# Reading a nanobody's interface with ferredoxin

The target is ferredoxin from Burkholderiales: MSKQDVLGNKVWTVTIQPQGWTCEAQDELSLLEAALLEGIRIPNSCRNGTCRTCMCQMRAGEIRYQIDWPGLSLEEKQEGWILPCVAQACSDVVLDVPAAVKV

The starting nanobody, numbered sequentially like the target, is: EVQLVESGGGLVQAGGSLRLSCAASGFTVSSYQMGWYRQAPGKQRVVVASINRSGSTYYPDSVKGRFTISRDNAKNTVYLQMNSLKPEDTAVYYCAKSDPALVTYTPHWGQGTQVTVSS

Predicted starting complex, target first:
């Protein structure tokens, strides 16, 4: 079951592999923002979905992009690549982000 | 019409093995990320294995080394080999097909197959 915060909003668990770190994503936060709030920095530059610096593999879960034209090719999307800087969770998700660091 | 039909579940003693099958129709399994999830009573559905288009696999630590996802493209079928089963593995197991749209990913689910591991 999804968790809810004190306002009744759904809260999802984001798992960062291979490190085994978790953070919680809620409402309209991007995956990148949610991780950063809990001290996990996913590589980023533009934060608007065009530069692909934040690009990572999603191994499980559901997302919704906050922009209409995420900077990924159709083949990249089909292979599981996502842009965490403009994606928000719609379920628990598992991301491969070997370059993620604790800050 | 996308259909996923799971089979191979059942009752097994701890330490035993089962192989689950997911027969797919309406799409080609090798063109999508496919996965196995499980849901125990009162708990949320969680991933236990996935395989992407290139064949790269993912397993959570709770099953890594014991579970293996594979696919048979000629039969359009995805498998989950489950070894060294524990009572904690008891759940309904679901096959999932990813559906990457332009701005969303929403999986298609099968109906599930019950796996019960007795101590």
């Amino acid at each position: 079951m999804s968790k809810q915060d004190v306002l009744g909003n759904k809260v999802w668990t984001v798992t960062i592999q291979p490190q085994g770190w978790t953070c919680e994503a809620q409402d309209e936060l991007s995956l990148l923002e949610a991780a950063l709030l809990e001290g996990i920095r996913i590589p980023n530059s533009c934060r608007n979905g065009t530069c692909r610096t934040c690009m990572c593999q999603m191994r499980a879960g559901e997302i919704r992009y906050q922009i209409d034209w995420p900077g990924l090719s159709l083949e990249e999307k089909q292979e599981g690549w996502i842009l965490p800087c403009v994606a928000q969770a719609c379920s628990d998700v598992v991301l491969d982000v070997p370059a993620a660091v604790k800050v | 019409e996308v259909q996923l039909v799971e089979s191979g579940g059942g009752l097994v003693q701890a330490g035993g093995s089962l192989r689950l099958s997911c027969a797919a129709s309406g799409f080609t399994v090798s063109s999508y990320q496919m996965g196995w999830y499980r849901q125990a009573p009162g708990k949320q559905r969680v991933v236990v294995a996935s395989i992407n288009r290139s064949g790269s696999t993912y397993y959570p630590d709770s099953v890594k080394g014991r579970f293996t996802i594979s696919r048979d493209n000629a039969k359009n079928t995805v498998y989950l080999q489950m070894n060294s089963l524990k009572p904690e593995d008891t759940a309904v197991y679901y096959c999932a097909k990813s559906d990457p749209a332009l701005v969303t990913y929403t999986p298609h689910w099968g109906q599930g197959t019950q796996v019960t591991v007795s101590s």

All structures and binding effects described here are computed predictions, not experimental measurements.

## The CDR2 tyrosine

The first trial changes Y to R at position 58 of the binder, where the tyrosine rests against the target's Q17, R59 and V94. Is the variant a tighter or a looser binder? Looser, by prediction, so Y58 stays. No reliable bound structure emerges; plausibly, arginine gives up ring packing and brings a positive charge too near the target's R59.

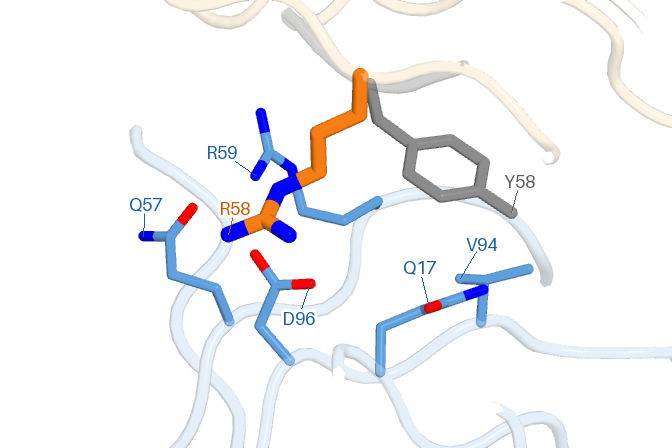
Y to R at position 58, overlaid on the earlier pose, with the old side chain gray, the new one orange and target residues, including Q17, R59 and V94, blue. Each close-up shows one of several predicted models, with close polar atoms joined by dashes; a bond that most other predictions lack is treated as absent in the text.

## Along CDR3 and its surroundings

The binder's T104 only grazes the target's I63 and R64. Does T to Y at position 104 improve affinity? No, predicted affinity holds about steady, and threonine is kept. The ring does lie against target R64, but that contact seems to add little.

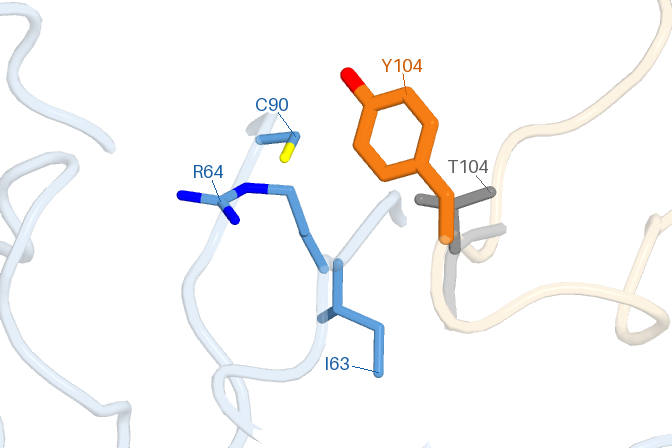
T to Y at position 104, beside target I63 and R64.

The next trial pairs A to Q at position 101 with L to D at position 102. The alanine brushes target K77, while the leucine leans on target W69 and hydrogen-bonds to K77 through its own backbone. What would you expect? Expect stronger binding, probably, and both substitutions enter the best design so far. Glutamine still only brushes K77; aspartate keeps the backbone bond and leaves W69. A negative charge near the lysine may help, though this trial cannot divide the credit.

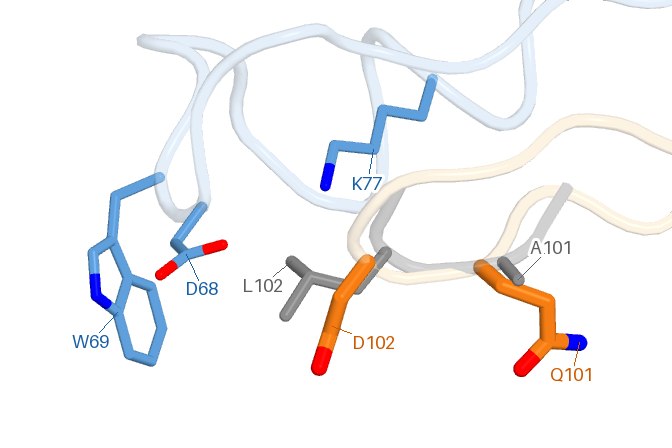
A to Q at position 101 and L to D at position 102, with target D68, W69 and K77.

The binder's T106 hardly reaches the target's E62. Is T to Y at position 106 beneficial, detrimental or neutral? Strongly detrimental in the prediction, so threonine remains. The variant cannot be placed on the target with confidence, perhaps because there is no room for a ring.

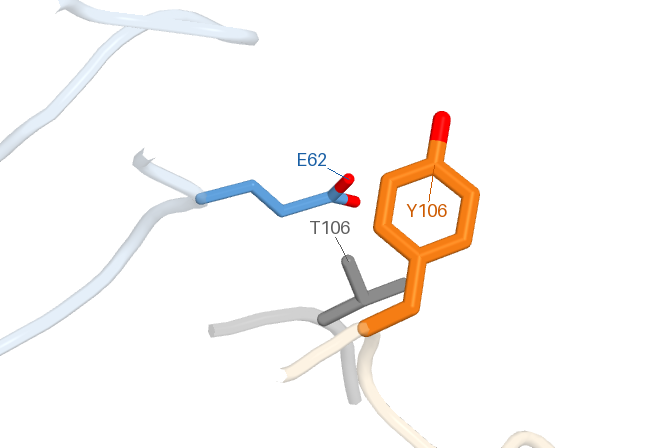
T to Y at position 106, overlaid on the earlier pose near target E62.

The backbone of the binder's D102 bonds to target K77. Does D to I at position 102 tighten or loosen binding? It loosens modelled binding, and aspartate stays. Isoleucine keeps the bond and meets target W69, while binder N52 gains a hydrogen bond to target Q57. This suggests that the carboxylate is worth more than hydrophobic contact with W69.

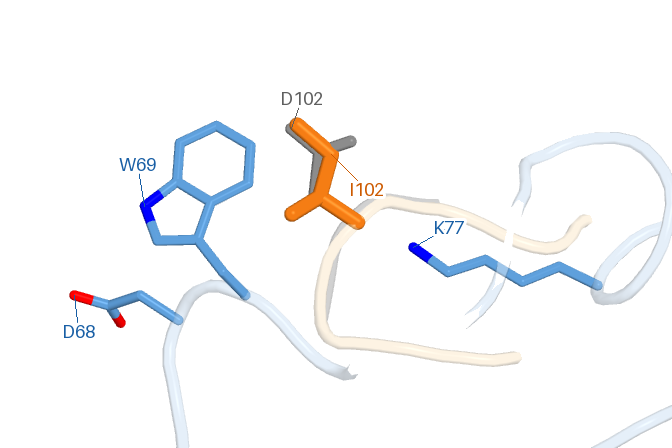
D to I at position 102, with target D68, W69 and K77.

Now S to R at position 50, in CDR2, accompanies Y to P at position 105. The serine hydrogen-bonds to the backbone of target R59; the tyrosine sits against target M58 and I63 and pairs backbones with I63. Does affinity improve? No, computed affinity drops sharply, and neither is kept. There is no dependable complex to inspect. Proline lacks both an aromatic ring and a backbone NH, and arginine may crowd its site, so either could be responsible.

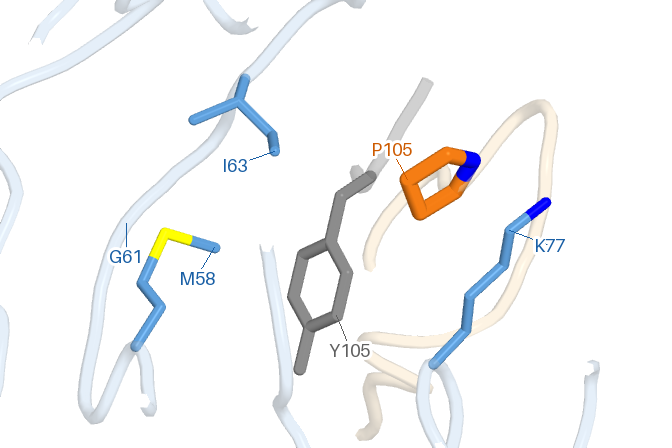
Y to P at position 105, overlaid on the earlier pose near target M58 and I63.

The binder's V103 pairs backbones with target Y65 and touches target D68. What should come of V to N at position 103? Stronger binding is expected, and asparagine is carried forward. The pairing survives and the D68 contact fades, while binder Y32 meets target Q78 and binder Q33 gains a hydrogen bond to target R59. A compact polar side chain may suit this spot and let neighboring loops settle.

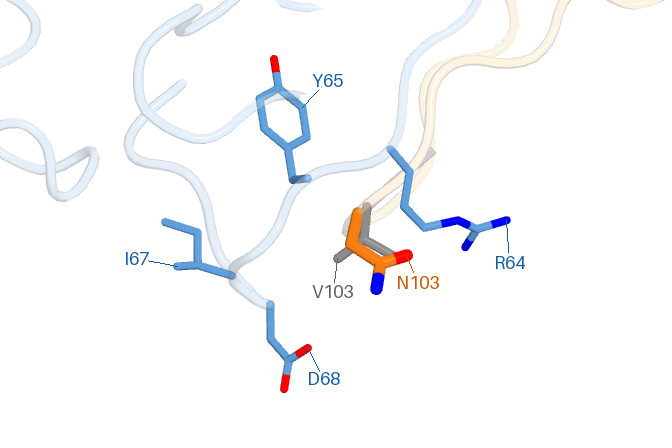
V to N at position 103, with target R64, Y65 and D68.

Consider Y to W at both positions 58 and 105. The first tyrosine covers target Q17, R59 and V94; the second lies on target M58 and I63, with a backbone bond to I63. Beneficial, detrimental or neutral? The pair is predicted to be highly detrimental, and both tyrosines stay. No convincing bound arrangement appears. At least one site probably cannot accommodate the larger ring.

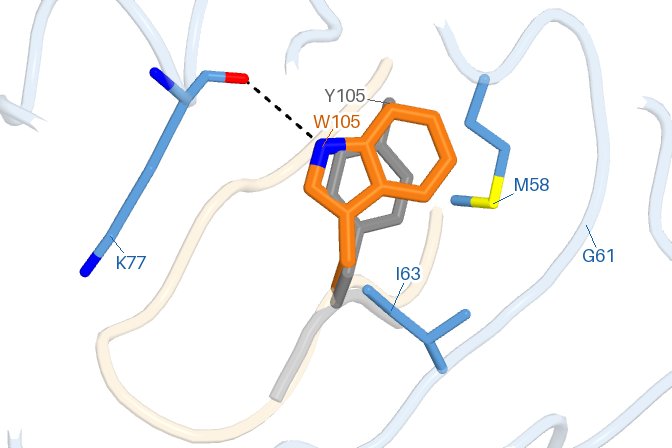
Y to W at position 105, with target M58, G61 and I63.

## Where CDR1 meets the target

The binder's Q33 hydrogen-bonds to the backbone of target M58, and both bonds to and rests on target R59. Is binding tighter or looser after Q to N at position 33? Much looser, as modelled, so glutamine is retained. The binder's placement becomes uncertain; an amide one carbon shorter may fail to reach its partners.

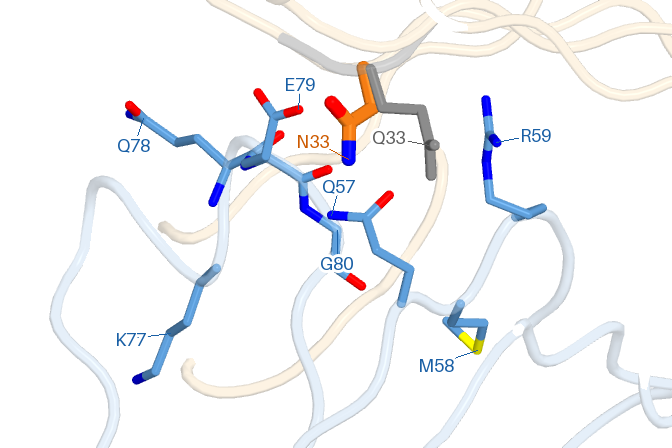
Q to N at position 33, overlaid on the earlier pose near target M58 and R59.

## Across CDR3 and CDR2

The binder's S98 makes only glancing contact with target Q78. Does S to A at position 98 raise affinity? No, predicted affinity falls steeply, and serine stays. No trustworthy complex results, and the target contacts do not explain the loss. The hydroxyl might support the shape of CDR3 itself.

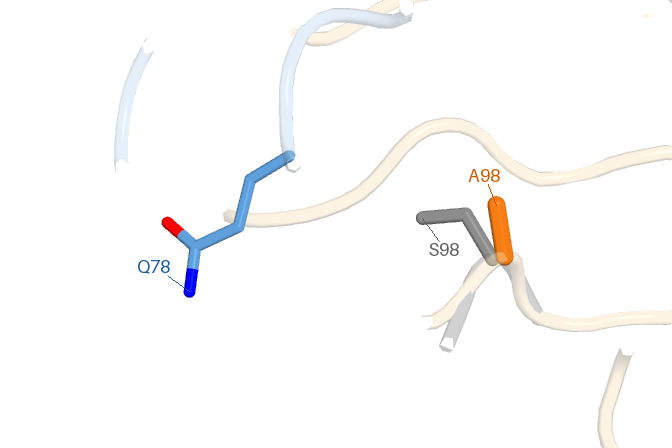
S to A at position 98, overlaid on the earlier pose near target Q78.

The binder's N103 holds target Y65 backbone to backbone. What would you expect from N to Y at position 103? Expect weaker binding, which leaves asparagine in place. The pairing persists, but binder D102 loses its backbone bond to target K77, as though the bulky ring displaces its neighbor.

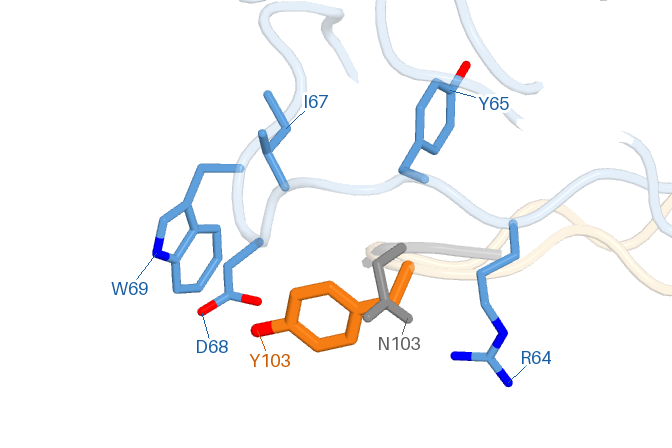
N to Y at position 103, with target Y65, D68 and W69.

Another trial combines S to N at position 56 with D to S at position 102. The old residues bond through their backbones to target R59 and K77, respectively. Is the pair helpful, harmful or neutral? Harmful, by prediction, and both are set aside. Position 56 keeps its bond, but the new serine only skims target Y65, D68, P70 and K77, and binder T104 loses contact with target R64. Removing the aspartate is a plausible cause, though the asparagine may contribute.

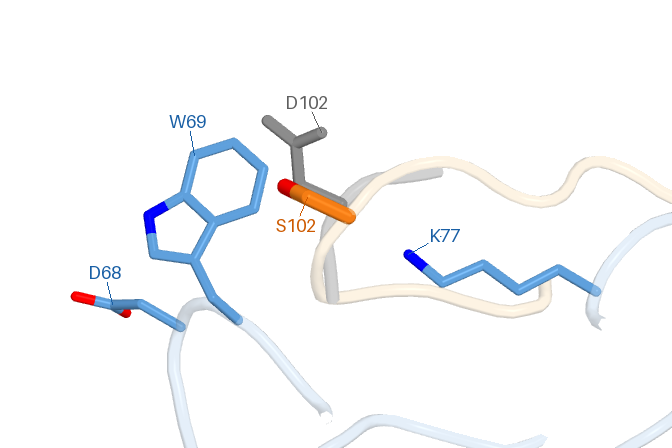
D to S at position 102, with target D68, W69 and K77.

Y to R at position 58 returns, now in the best design so far, again replacing the ring on target Q17, R59 and V94. Tighter or looser in this setting? Far looser in the computation, so tyrosine remains. The bound arrangement is again unresolved, and lost packing and charge repulsion are still reasonable suspects.

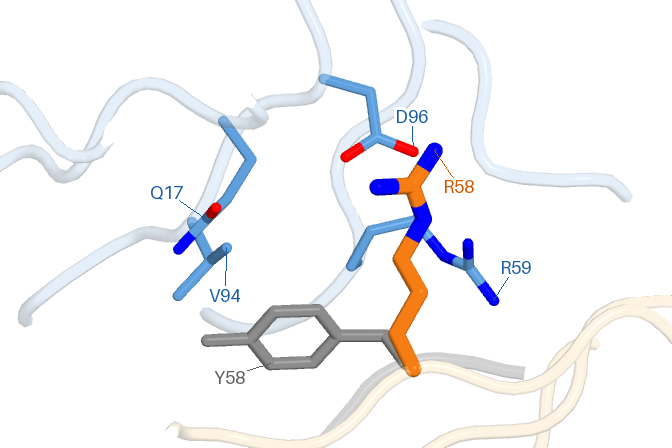
Y to R at position 58, overlaid on the earlier pose near target Q17, R59 and V94.

The backbone of the binder's Q101 now bonds to target K77. Does Q to D at position 101 improve affinity? No, modelled affinity drops, and glutamine is kept. The bond holds and binder Y105 reaches target G80, but target E79 loses its contact with binder N52 and its hydrogen bond with binder S54. A second acid beside the binder's D102 may shift how the loops sit.

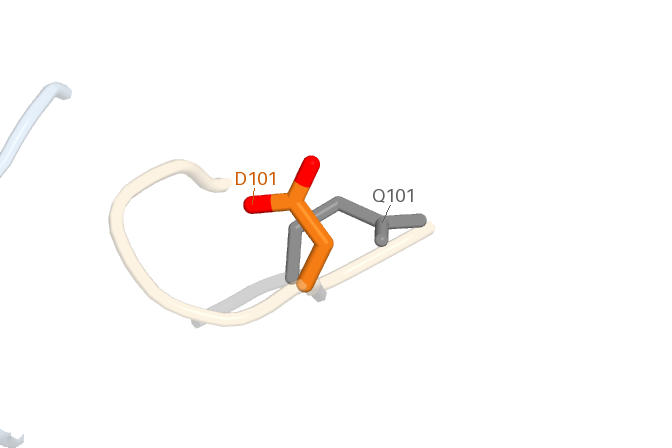
Q to D at position 101, with no target residue close enough to draw.

## CDR2 against the target's helix

The binder's S54 hydrogen-bonds to target E79. What might S to H at position 54 do? Expect roughly unchanged binding, so serine stays. Histidine bonds to and lies against E79, binder R53 forms a salt bridge with that glutamate, and binder N103 touches target D68. However, binder N52 lets go of E79 and binder Y32 leaves target Q78, so gains and losses may cancel.

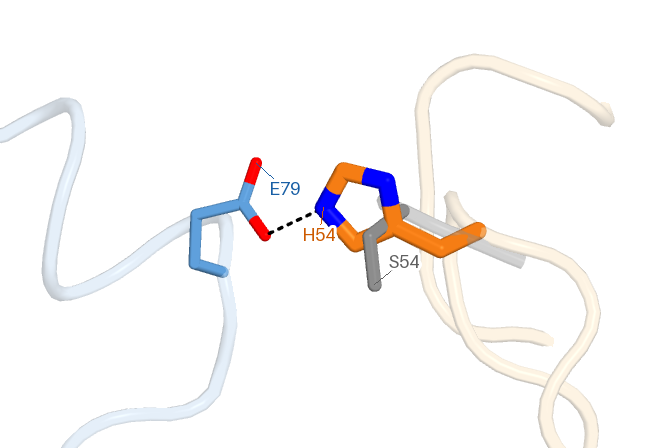
S to H at position 54, beside target E79.

The binder's R53 lies along target Q78 and E79, bonds to the backbone of target E75, and uses its own backbone to bond to E79. Is R to Q at position 53 beneficial, detrimental or neutral? Severely detrimental, the prediction says, and arginine is retained. No clear binding geometry is found. This acidic stretch of helix probably favors a positive charge.

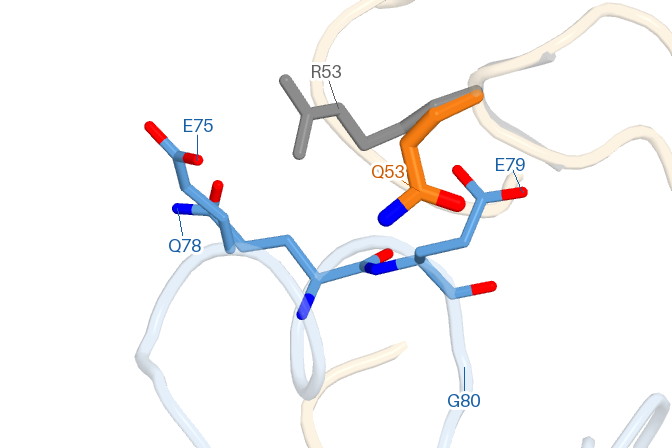
R to Q at position 53, overlaid on the earlier pose near target E75, Q78 and E79.

## The target's M58 to E62 loop and the neighboring helix

The binder's P107 rests against target E62. Does P to L at position 107 make a tighter or a looser binder? A much tighter one, by prediction, and leucine joins the best design so far. It keeps the contact and adds a hydrogen bond from its backbone to E62. Binder T106 also meets E62 and binder N103 meets target D68, while binder Y32 leaves target Q78. The likely key is the backbone NH that proline cannot offer.

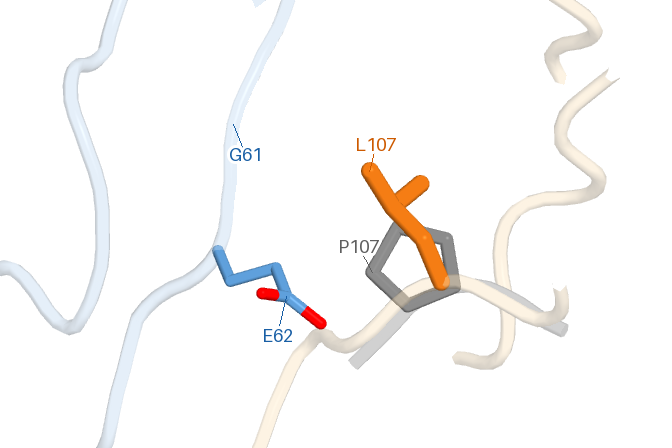
P to L at position 107, with target G61 and E62.

The binder's Q33 still bonds to the target's M58 backbone and to R59. Can Q to R at position 33 improve affinity? No, computed affinity declines, and glutamine stays. Arginine bonds to target Q57 and the backbones of target M58 and E79, but presses its charge against R59. Binder S54 and S56 also lose bonds to target E79 and R59, respectively. Repulsion and these losses seem to outweigh the new bonds.

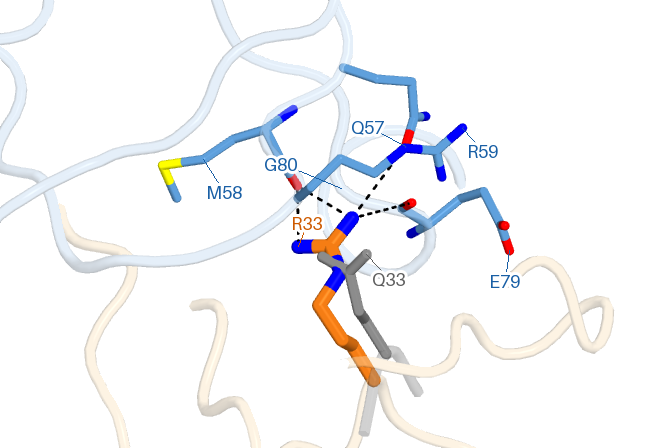
Q to R at position 33, with target Q57, M58, R59 and E79.

The binder's R53 continues to lean on target Q78 and E79. What would you expect of R to K at position 53? Expect about the same binding, so arginine is kept. Lysine scarcely contacts either residue, which, given the glutamine result, suggests that charge matters more here than close packing.

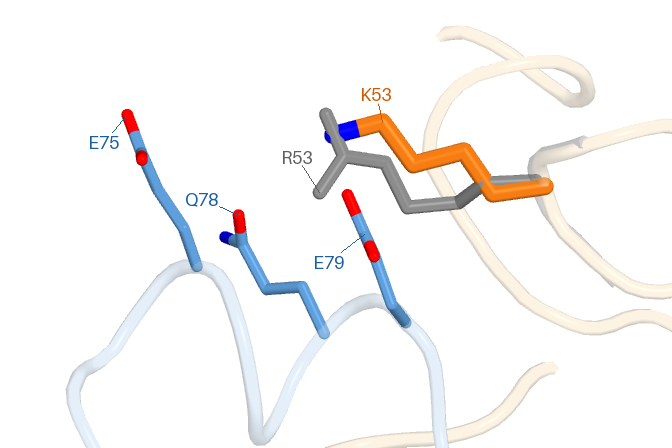
R to K at position 53, with target E75, Q78 and E79.

## The whole interface

The best design overall carries A to Q at position 101, L to D at position 102, V to N at position 103 and P to L at position 107. It has a confidently modelled interface and is predicted to bind far better than the start.

Its sequence is: EVQLVESGGGLVQAGGSLRLSCAASGFTVSSYQMGWYRQAPGKQRVVVASINRSGSTYYPDSVKGRFTISRDNAKNTVYLQMNSLKPEDTAVYYCAKSDPQDNTYTLHWGQGTQVTVSS

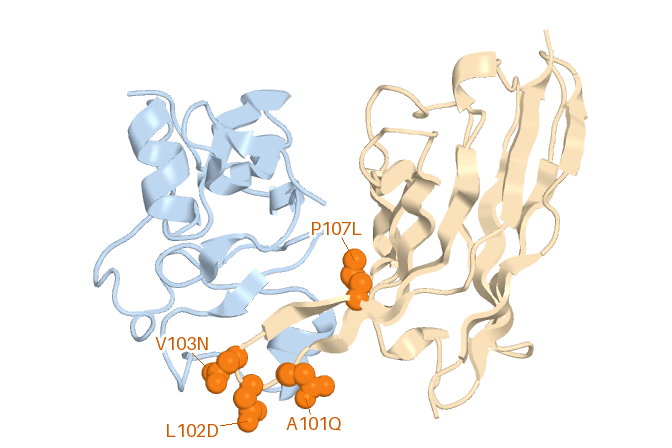
The final complex, with the target pale blue, the binder pale orange and side chains that differ from the start as orange spheres.

The predictions favor a CDR3 that grips through its backbone, with binder positions 102, 103, 105 and 107 bonding to target K77, Y65, I63 and E62, respectively. They prefer glutamine over aspartate at 101, aspartate at 102, a compact amide at 103 and leucine over proline at 107. Around target R59, they favor the binder's Q33 and Y58, and facing the acidic helix, a positive side chain at 53. Binder S50 and Y105 appear worth keeping, although each is changed only in combination.

Binder positions 54 and 104 tolerate histidine and tyrosine, respectively, without predicted gain. The changes to avoid, according to the predictions, are arginine at 33 or 58, a shorter amide at 33, tyrosine at 103 or 106, tryptophan at 58 and 105 together, and loss of the serine hydroxyl at 98.